A nanobody against an aphid inhibitor of apoptosis protein

A surface that mixes exposed leucines, open backbone and acidic loops poses an awkward chemical problem. A binder has to cover the greasy parts while offering partners to any polar groups it takes away from water. The site here was such a surface, on death-associated inhibitor of apoptosis 1-like from aphids (Aphidinae), and the binder was a nanobody.

The target sequence: MGSFAMNILQCTVGCRSLVLLVHENSDPEYPQYTSFLSRLKTFDSHPARSCQDKYSLAASGFTYTGTEDLVQCHYCGLLLGQWEENDEVWQQHALHNPKCVFVLLYKGMEFIENVKNEFNLKRSDNRGI

The starting nanobody: EVQLLESGGGEVQPGGSLRLSCAASGFTISDYAMHWYRQAPGKQREWVSTISASGKKYYASSVKGRFTISRDNAKNTLYLQMSSLRAEDTAVYYCAKGENAESRYFLPAYWGQGTLVTVKP

Modelled complex:
């Protein structure tokens, strides 16, 4: 009863929450950048010194803004910059907007939750130092 | 209550200049990232420029070198100085307040009513 019933209930609640999120955010903010190739072309002027490659950025939903290393998600509109060498693109996208439907559809809710948990553990460790 | 009131829009000839203002109330403008967006008729809202809480300035490639974002913290007012205006700059311009003071990522949380800029063909 407990573990199985709780898992079914949690899945039902999670599925309903996902449906509401997708329904309320059913269209990208910038539909002209829906294709990977259309996003990749925005990176023609992207600085060669950038830590993250243009293919990873475009694949994760980003377009280049033309300024420094600042990119924008074509779906949720998140602007993200000041990239660090060890930043993983999907992780940074999910961390800074865990409600982005593009991230949800491509990586899933478990990925988003794991990113949030990993970040909280790192902040706890840093504060301990 | 957060309020953002844009002003300074109008008609201008190609190559002309305008200065937009956004009077903010209900918060301290220097504590947040502040943005300009625009929306041309029949198009989606487009990011134009951002000033971070620390004062770093960012511009879309379409306006870089022609537009300057700034703020006056004493007047709690955001500005967009526009020069070398082109027909494609015709749009309703919106001021937007970011969620927080973070300098690394920006998601607009509050929007003004907008001010119309028309560049005659």
């Amino acid at each position: 009863m407990g573990s199985f019933a709780m898992n079914i209930l949690q899945c039902t609640v999670g599925c309903r929450s996902l449906v509401l999120l997708v329904h309320e955010n059913s269209d990208p903010e910038y539909p002209q950048y829906t294709s990977f190739l259309s996003r990749l072309k925005t990176f023609d002027s992207h600085p060669a010194r950038s830590c993250q490659d243009k293919y990873s950025l475009a694949a994760s939903g980003f377009t280049y803004t033309g300024t420094e290393d600042l990119v924008q998600c074509h779906y949720c509109g998140l602007l993200l910059g000041q990239w660090e060498e060890n930043d993983e693109v999907w992780q940074q996208h999910a961390l800074h907007n865990p409600k982005c439907v593009f991230v949800l559809l491509y990586k899933g809710m478990e990925f988003i939750e794991n990113v949030k948990n990993e970040f909280n553990l790192k902040r706890s460790d840093n504060r301990g130092i | 209550e957060v309020q953002l009131l844009e002003s300074g829009g109008g008609e201008v000839q190609p190559g002309g200049s305008l200065r937009l203002s956004c009077a903010a109330s209900g918060f301290t403008i220097s504590d947040y990232a502040m943005h300009w967006y625009r929306q041309a008729p029949g198009k989606q809202r487009e990011w134009v420029s951002t000033i971070s809480a620390s004062g770093k300035k960012y511009y879309a490639s379409s306006v870089k070198g022609r537009f300057t974002i700034s703020r006056d913290n004493a007047k709690n007012t955001l500005y967009l100085q526009m020069s070398s205006l082109r027909a494609e700059d015709t749009a309703v311009y919106y001021c937007a307040k970011g969620e927080n003071a973070e300098s690394r990522y920006f998601l607009p949380a509050y929007w003004g009513q907008g001010t119309l800029v028309t560049v005659k063909p």

All structures, and all judgments of whether binding rose, fell or held, were computed rather than measured. Residues are numbered sequentially along each chain, with no antibody scheme.

In the starting model, the nanobody's third binding loop, CDR3, lay along the target strand carrying L78, L79 and L80, while CDR2 and the framework met target T65, T67 and L70. Each mutant was made from the best design so far, called the template.

The first mutant combined A to S at position 33, K to R at position 56 and S to D at position 103. Binder A33 and K56 had no steady contacts, while S103 hydrogen bonded to target Q82 through both backbone and side chain. Together, the replacements were predicted to favor binding, and this mutant became the template. R56 formed a salt bridge with target E68 and a hydrogen bond to Q82, D103 kept only the backbone bond, and S33 had no steady partner. Binder R104 lost a hydrogen bond to target Q92. The new polar contacts may have helped, but no single replacement could be credited.

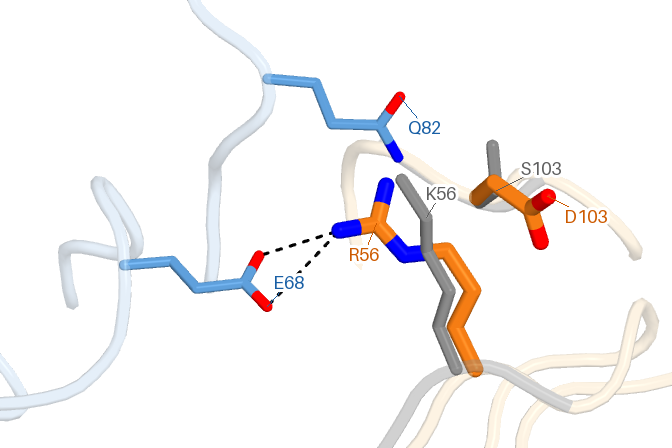
K to R at position 56 and S to D at position 103, with old side chains in gray, new ones in orange, and target E68 and Q82 in blue. These views use one predicted model apiece and draw its polar contacts as dashes; some don't hold up in repeat predictions, and the text doesn't count them.

Next came D to S at position 103, Y to R at position 105 and L to P at position 107. D103 had bonded through its backbone to target Q82, Y105 had rested on L78, L80 and H96, and L107 on L78 and N97. With these replacements, the modelled binder appeared to bind far less tightly. No reliable pose emerged, though removing much of the hydrophobic cover over target L78 was a plausible cause.

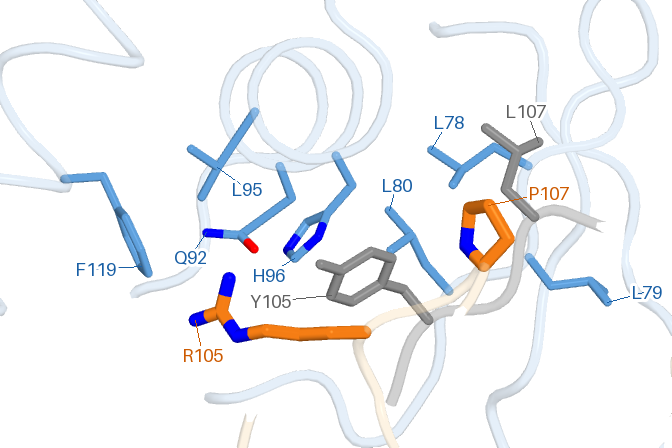
Y to R at position 105 and L to P at position 107, with target residues including L78, L80 and H96.

K to T at position 57 altered a CDR2 residue with no lasting target contact. Under this replacement, predicted affinity hardly moved, and the template was kept. Threonine found no partner either, which probably explained the indifference.

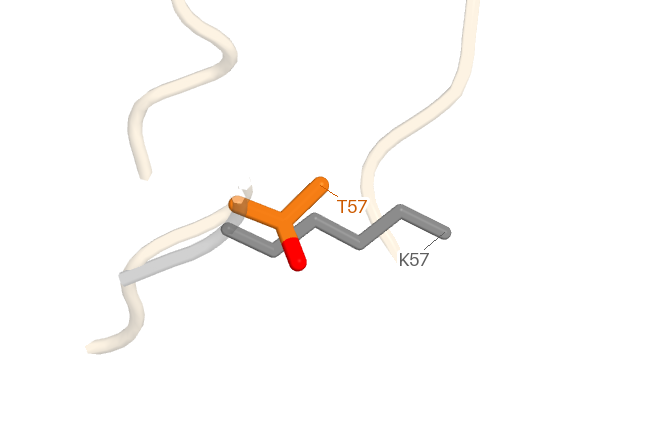
K to T at position 57, with no target residue close enough to draw.

L to Y at position 107 exchanged the leucine lying against target L78 and N97. Predicted binding after this replacement was weaker. Tyrosine still met L78 but lost N97, suggesting that a long, flat ring fitted this spot less well than a branched aliphatic chain.

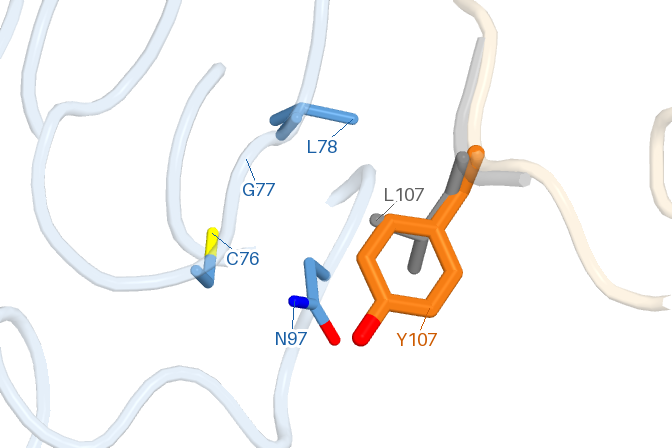
L to Y at position 107, beside target C76, G77, L78 and N97.

Another mutant carried R to K at position 56, D to S at position 103 and L to R at position 107. R56 had engaged target E68 and Q82, D103 had bonded to Q82, and L107 had touched L78 and N97. Introducing these gave much looser binding in the prediction. K56 kept the salt bridge, but S103 only grazed Q82. R107 hydrogen bonded to target N97 and the H96 backbone while giving up the packing on L78. Those bonds apparently could not repay the combined losses.

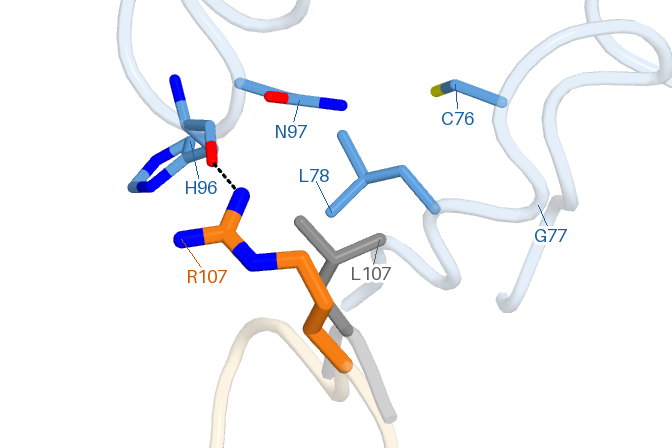
L to R at position 107, with target residues including L78, H96 and N97.

Y to S at position 58, R to P at position 104 and L to F at position 107 were tried together. Y58 had covered target T67 and L70, and L107 had met L78 and N97. R104 had hydrogen bonded to the backbone of target G81, leaned on Q82 and paired with D87. The combination was predicted to disfavor binding strongly, and the binder could not be placed with confidence. Proline has neither a backbone NH nor a charge, which may have contributed.

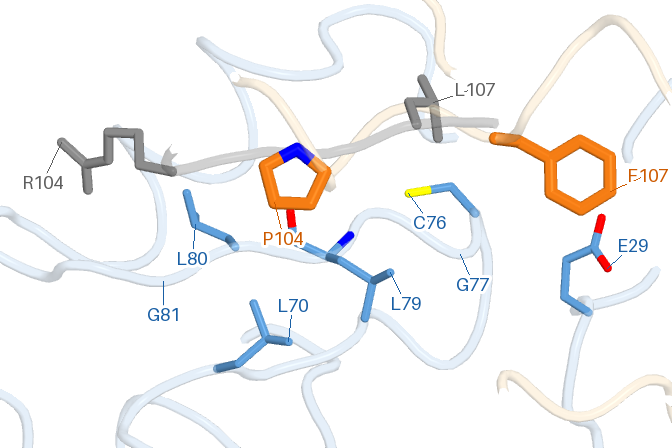
R to P at position 104 and L to F at position 107, laid onto the template's pose near target L79, L80 and G81.

The next mutant had Y to F at position 59, R to F at position 104 and Y to L at position 105. The backbone of Y59 had bonded to target T67, R104 had held G81, Q82 and D87, and Y105 had covered L78, L80 and H96. With these replacements, the binder was expected to bind far less tightly. Its pose was uncertain, so contacts could not explain the drop, although phenylalanine cannot supply arginine's salt bridge.

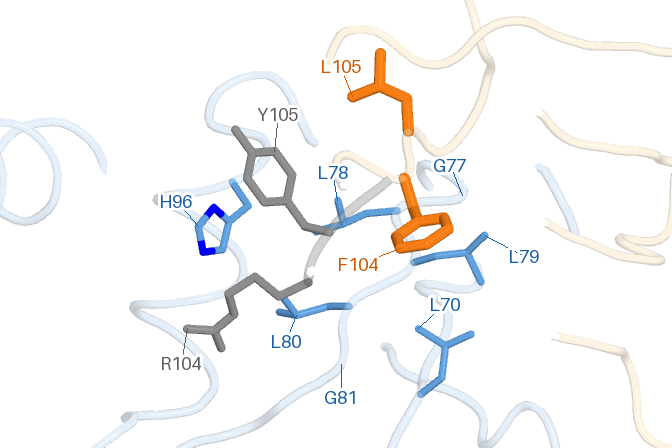
R to F at position 104 and Y to L at position 105, laid onto the template's pose near target L78, L80, G81 and H96.

Y to L at position 105 was then made alone, removing the ring that lay on target L78, L80 and H96. Computed affinity moved downward. Leucine reached L78 and H96 but not L80. Elsewhere, binder Q44 traded packing on target P31 for a hydrogen bond to Q32, and binder R104 regained target Q92. A broad aromatic face probably suited this patch better than a smaller hydrophobic group.

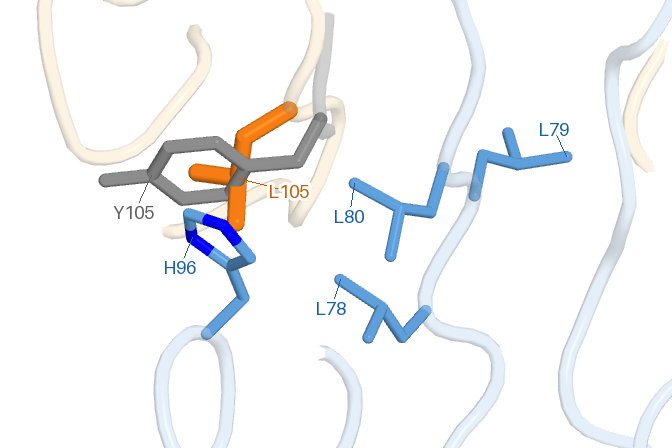
Y to L at position 105, beside target L78, L79, L80 and H96.

R to K at position 56, R to L at position 104 and F to L at position 106 followed. R56 had contacted target E68 and Q82, and R104 had held G81, Q82 and D87. F106 had sat against target L70 and L79, pairing backbones with L79. Predicted binding afterward was much weaker. Without a trustworthy pose, the loss could not be apportioned, though the missing charge at 104 and ring at 106 were both suspects.

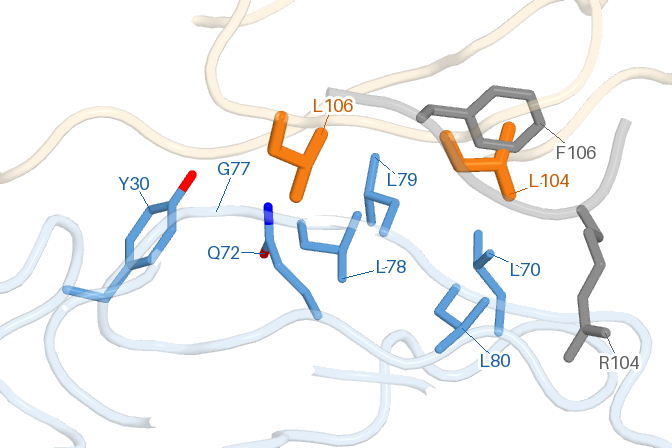
R to L at position 104 and F to L at position 106, laid onto the template's pose near target L70, L78, L79 and L80.

L to T at position 107 again replaced the side chain touching target L78 and N97. Introducing it led to looser modelled binding. Threonine only brushed target L78 and H96, and binder Q44 gained a hydrogen bond to target Q32. The new side chain was probably too short and polar to fill leucine's place.

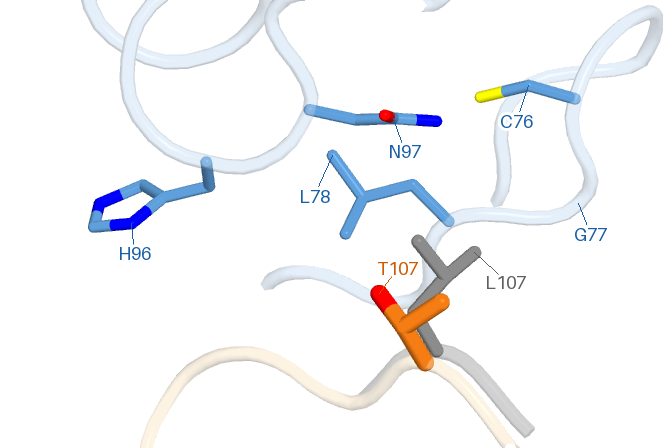
L to T at position 107, with target residues including L78, H96 and N97.

R to L at position 104, by itself, removed the arginine that engaged target G81, Q82 and D87. This was predicted to disfavor binding heavily. Leucine preserved the backbone pairing with G81 but lost the side-chain hydrogen bond to it, the packing on Q82 and the salt bridge to D87. Backbone pairing alone seemed insufficient at this acidic spot, which suited a long, positively charged hydrogen bond donor.

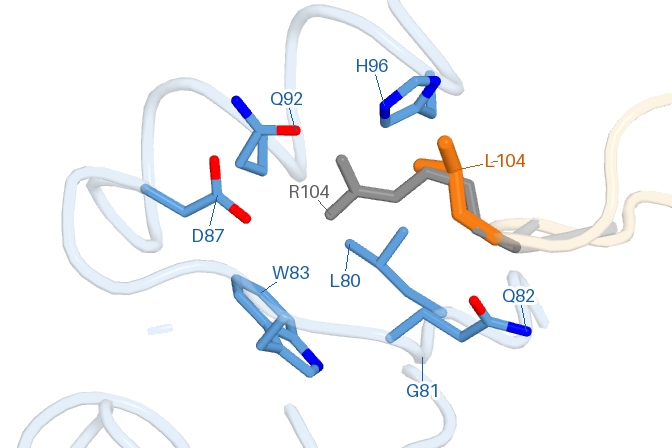
R to L at position 104, with target residues including G81, Q82 and D87.

Y to W at position 105 enlarged the ring over target L78, L80 and H96. With it, the modelled binder appeared to bind about as tightly, and the template stayed. Tryptophan kept that packing and added a hydrogen bond to H96. Either aromatic ring seemed adequate, and the added bond brought no evident benefit.

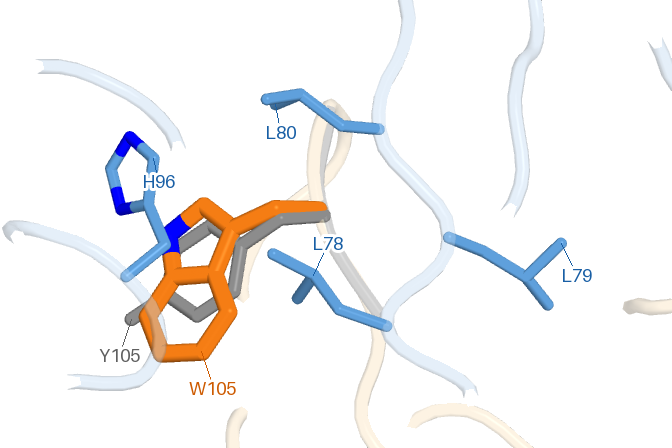
Y to W at position 105, beside target L78, L79, L80 and H96.

A further mutant joined Y to M at position 59, R to S at position 104 and F to I at position 106. Y59 had bonded to target T67, R104 had held G81, Q82 and D87, and F106 had lain on L70 and L79. Under these replacements, predicted affinity moved sharply downward. No dependable pose was found, but serine's inability to replace arginine's charge and reach was a likely contributor.

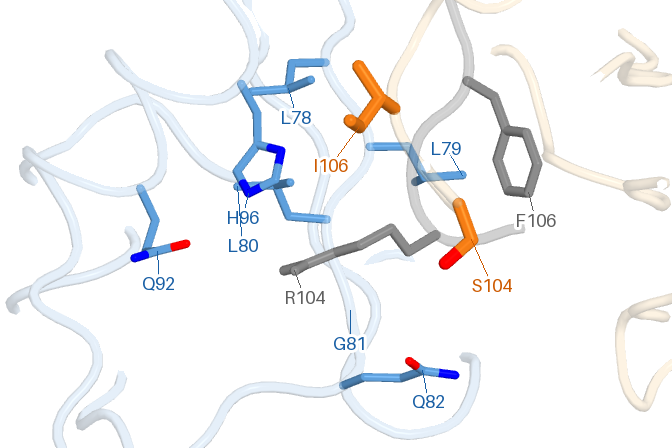
R to S at position 104 and F to I at position 106, with target residues including L79, G81 and Q82.

E to S at position 102 changed a CDR3 residue with no steady hold on the target. Predicted binding after this replacement was stronger, and the mutant became the template. Serine made no steady contact either, and binder Y105 lost its packing on target L80, so the contacts did not explain the gain. Removing a negative charge near an acidic surface, or altering the loop's preferred shape, might have helped.

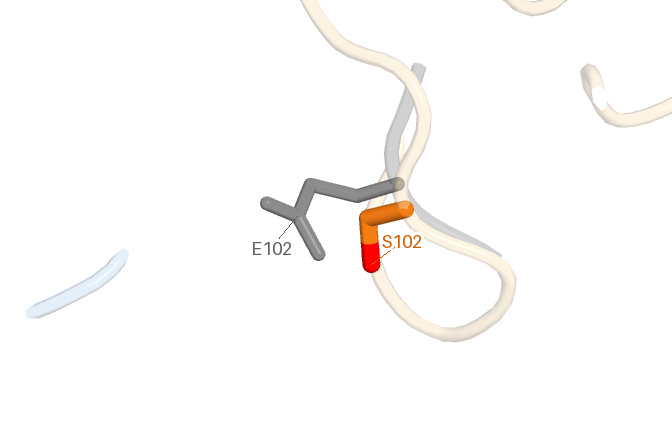
E to S at position 102, with no target residue close enough to draw.

R to K at position 56 replaced an arginine that, in this template, formed only a salt bridge with target E68. Introducing it left computed binding roughly steady, and arginine was retained. Lysine made the same bridge, suggesting that either positive side chain would serve.

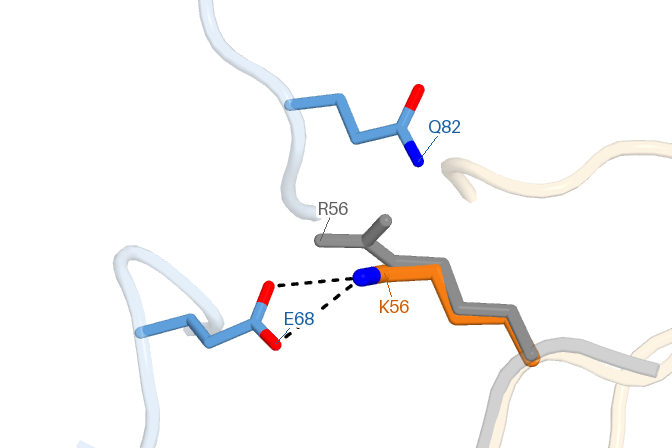
R to K at position 56, beside target E68 and Q82.

The best design overall carried A to S at position 33, K to R at position 56, E to S at position 102 and S to D at position 103. It was predicted to bind far better than the start, with a confidently modelled interface.

The final sequence: EVQLLESGGGEVQPGGSLRLSCAASGFTISDYSMHWYRQAPGKQREWVSTISASGRKYYASSVKGRFTISRDNAKNTLYLQMSSLRAEDTAVYYCAKGENASDRYFLPAYWGQGTLVTVKP

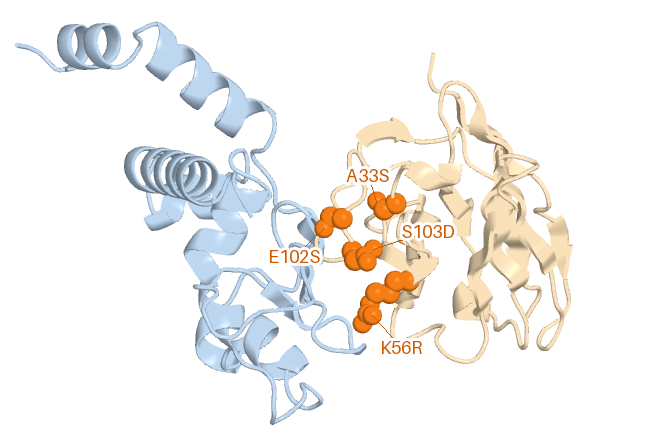
The whole final complex, with the target in pale blue, the binder in pale orange and the side chains that differ from the start as orange spheres.

Against this target, the predictions favored a CDR3 that paired its backbone with target L79 and G81 and matched the chemistry on either side. That meant arginine at binder position 104 to reach target D87, tyrosine or tryptophan at 105 over L78 and H96, and leucine at 107 against L78 and N97. Binder F106, Y58 and W47 covered the target's L70 and L79 patch, though none was tested alone.

Around that core, the predictions accepted either arginine or lysine at 56 and preferred serine to glutamate at 102, while the separate value of S33 and D103 remained unresolved. They argued against removing the arginine at 104, trading the ring at 105 for leucine, or putting a bulky ring or a small polar residue at 107.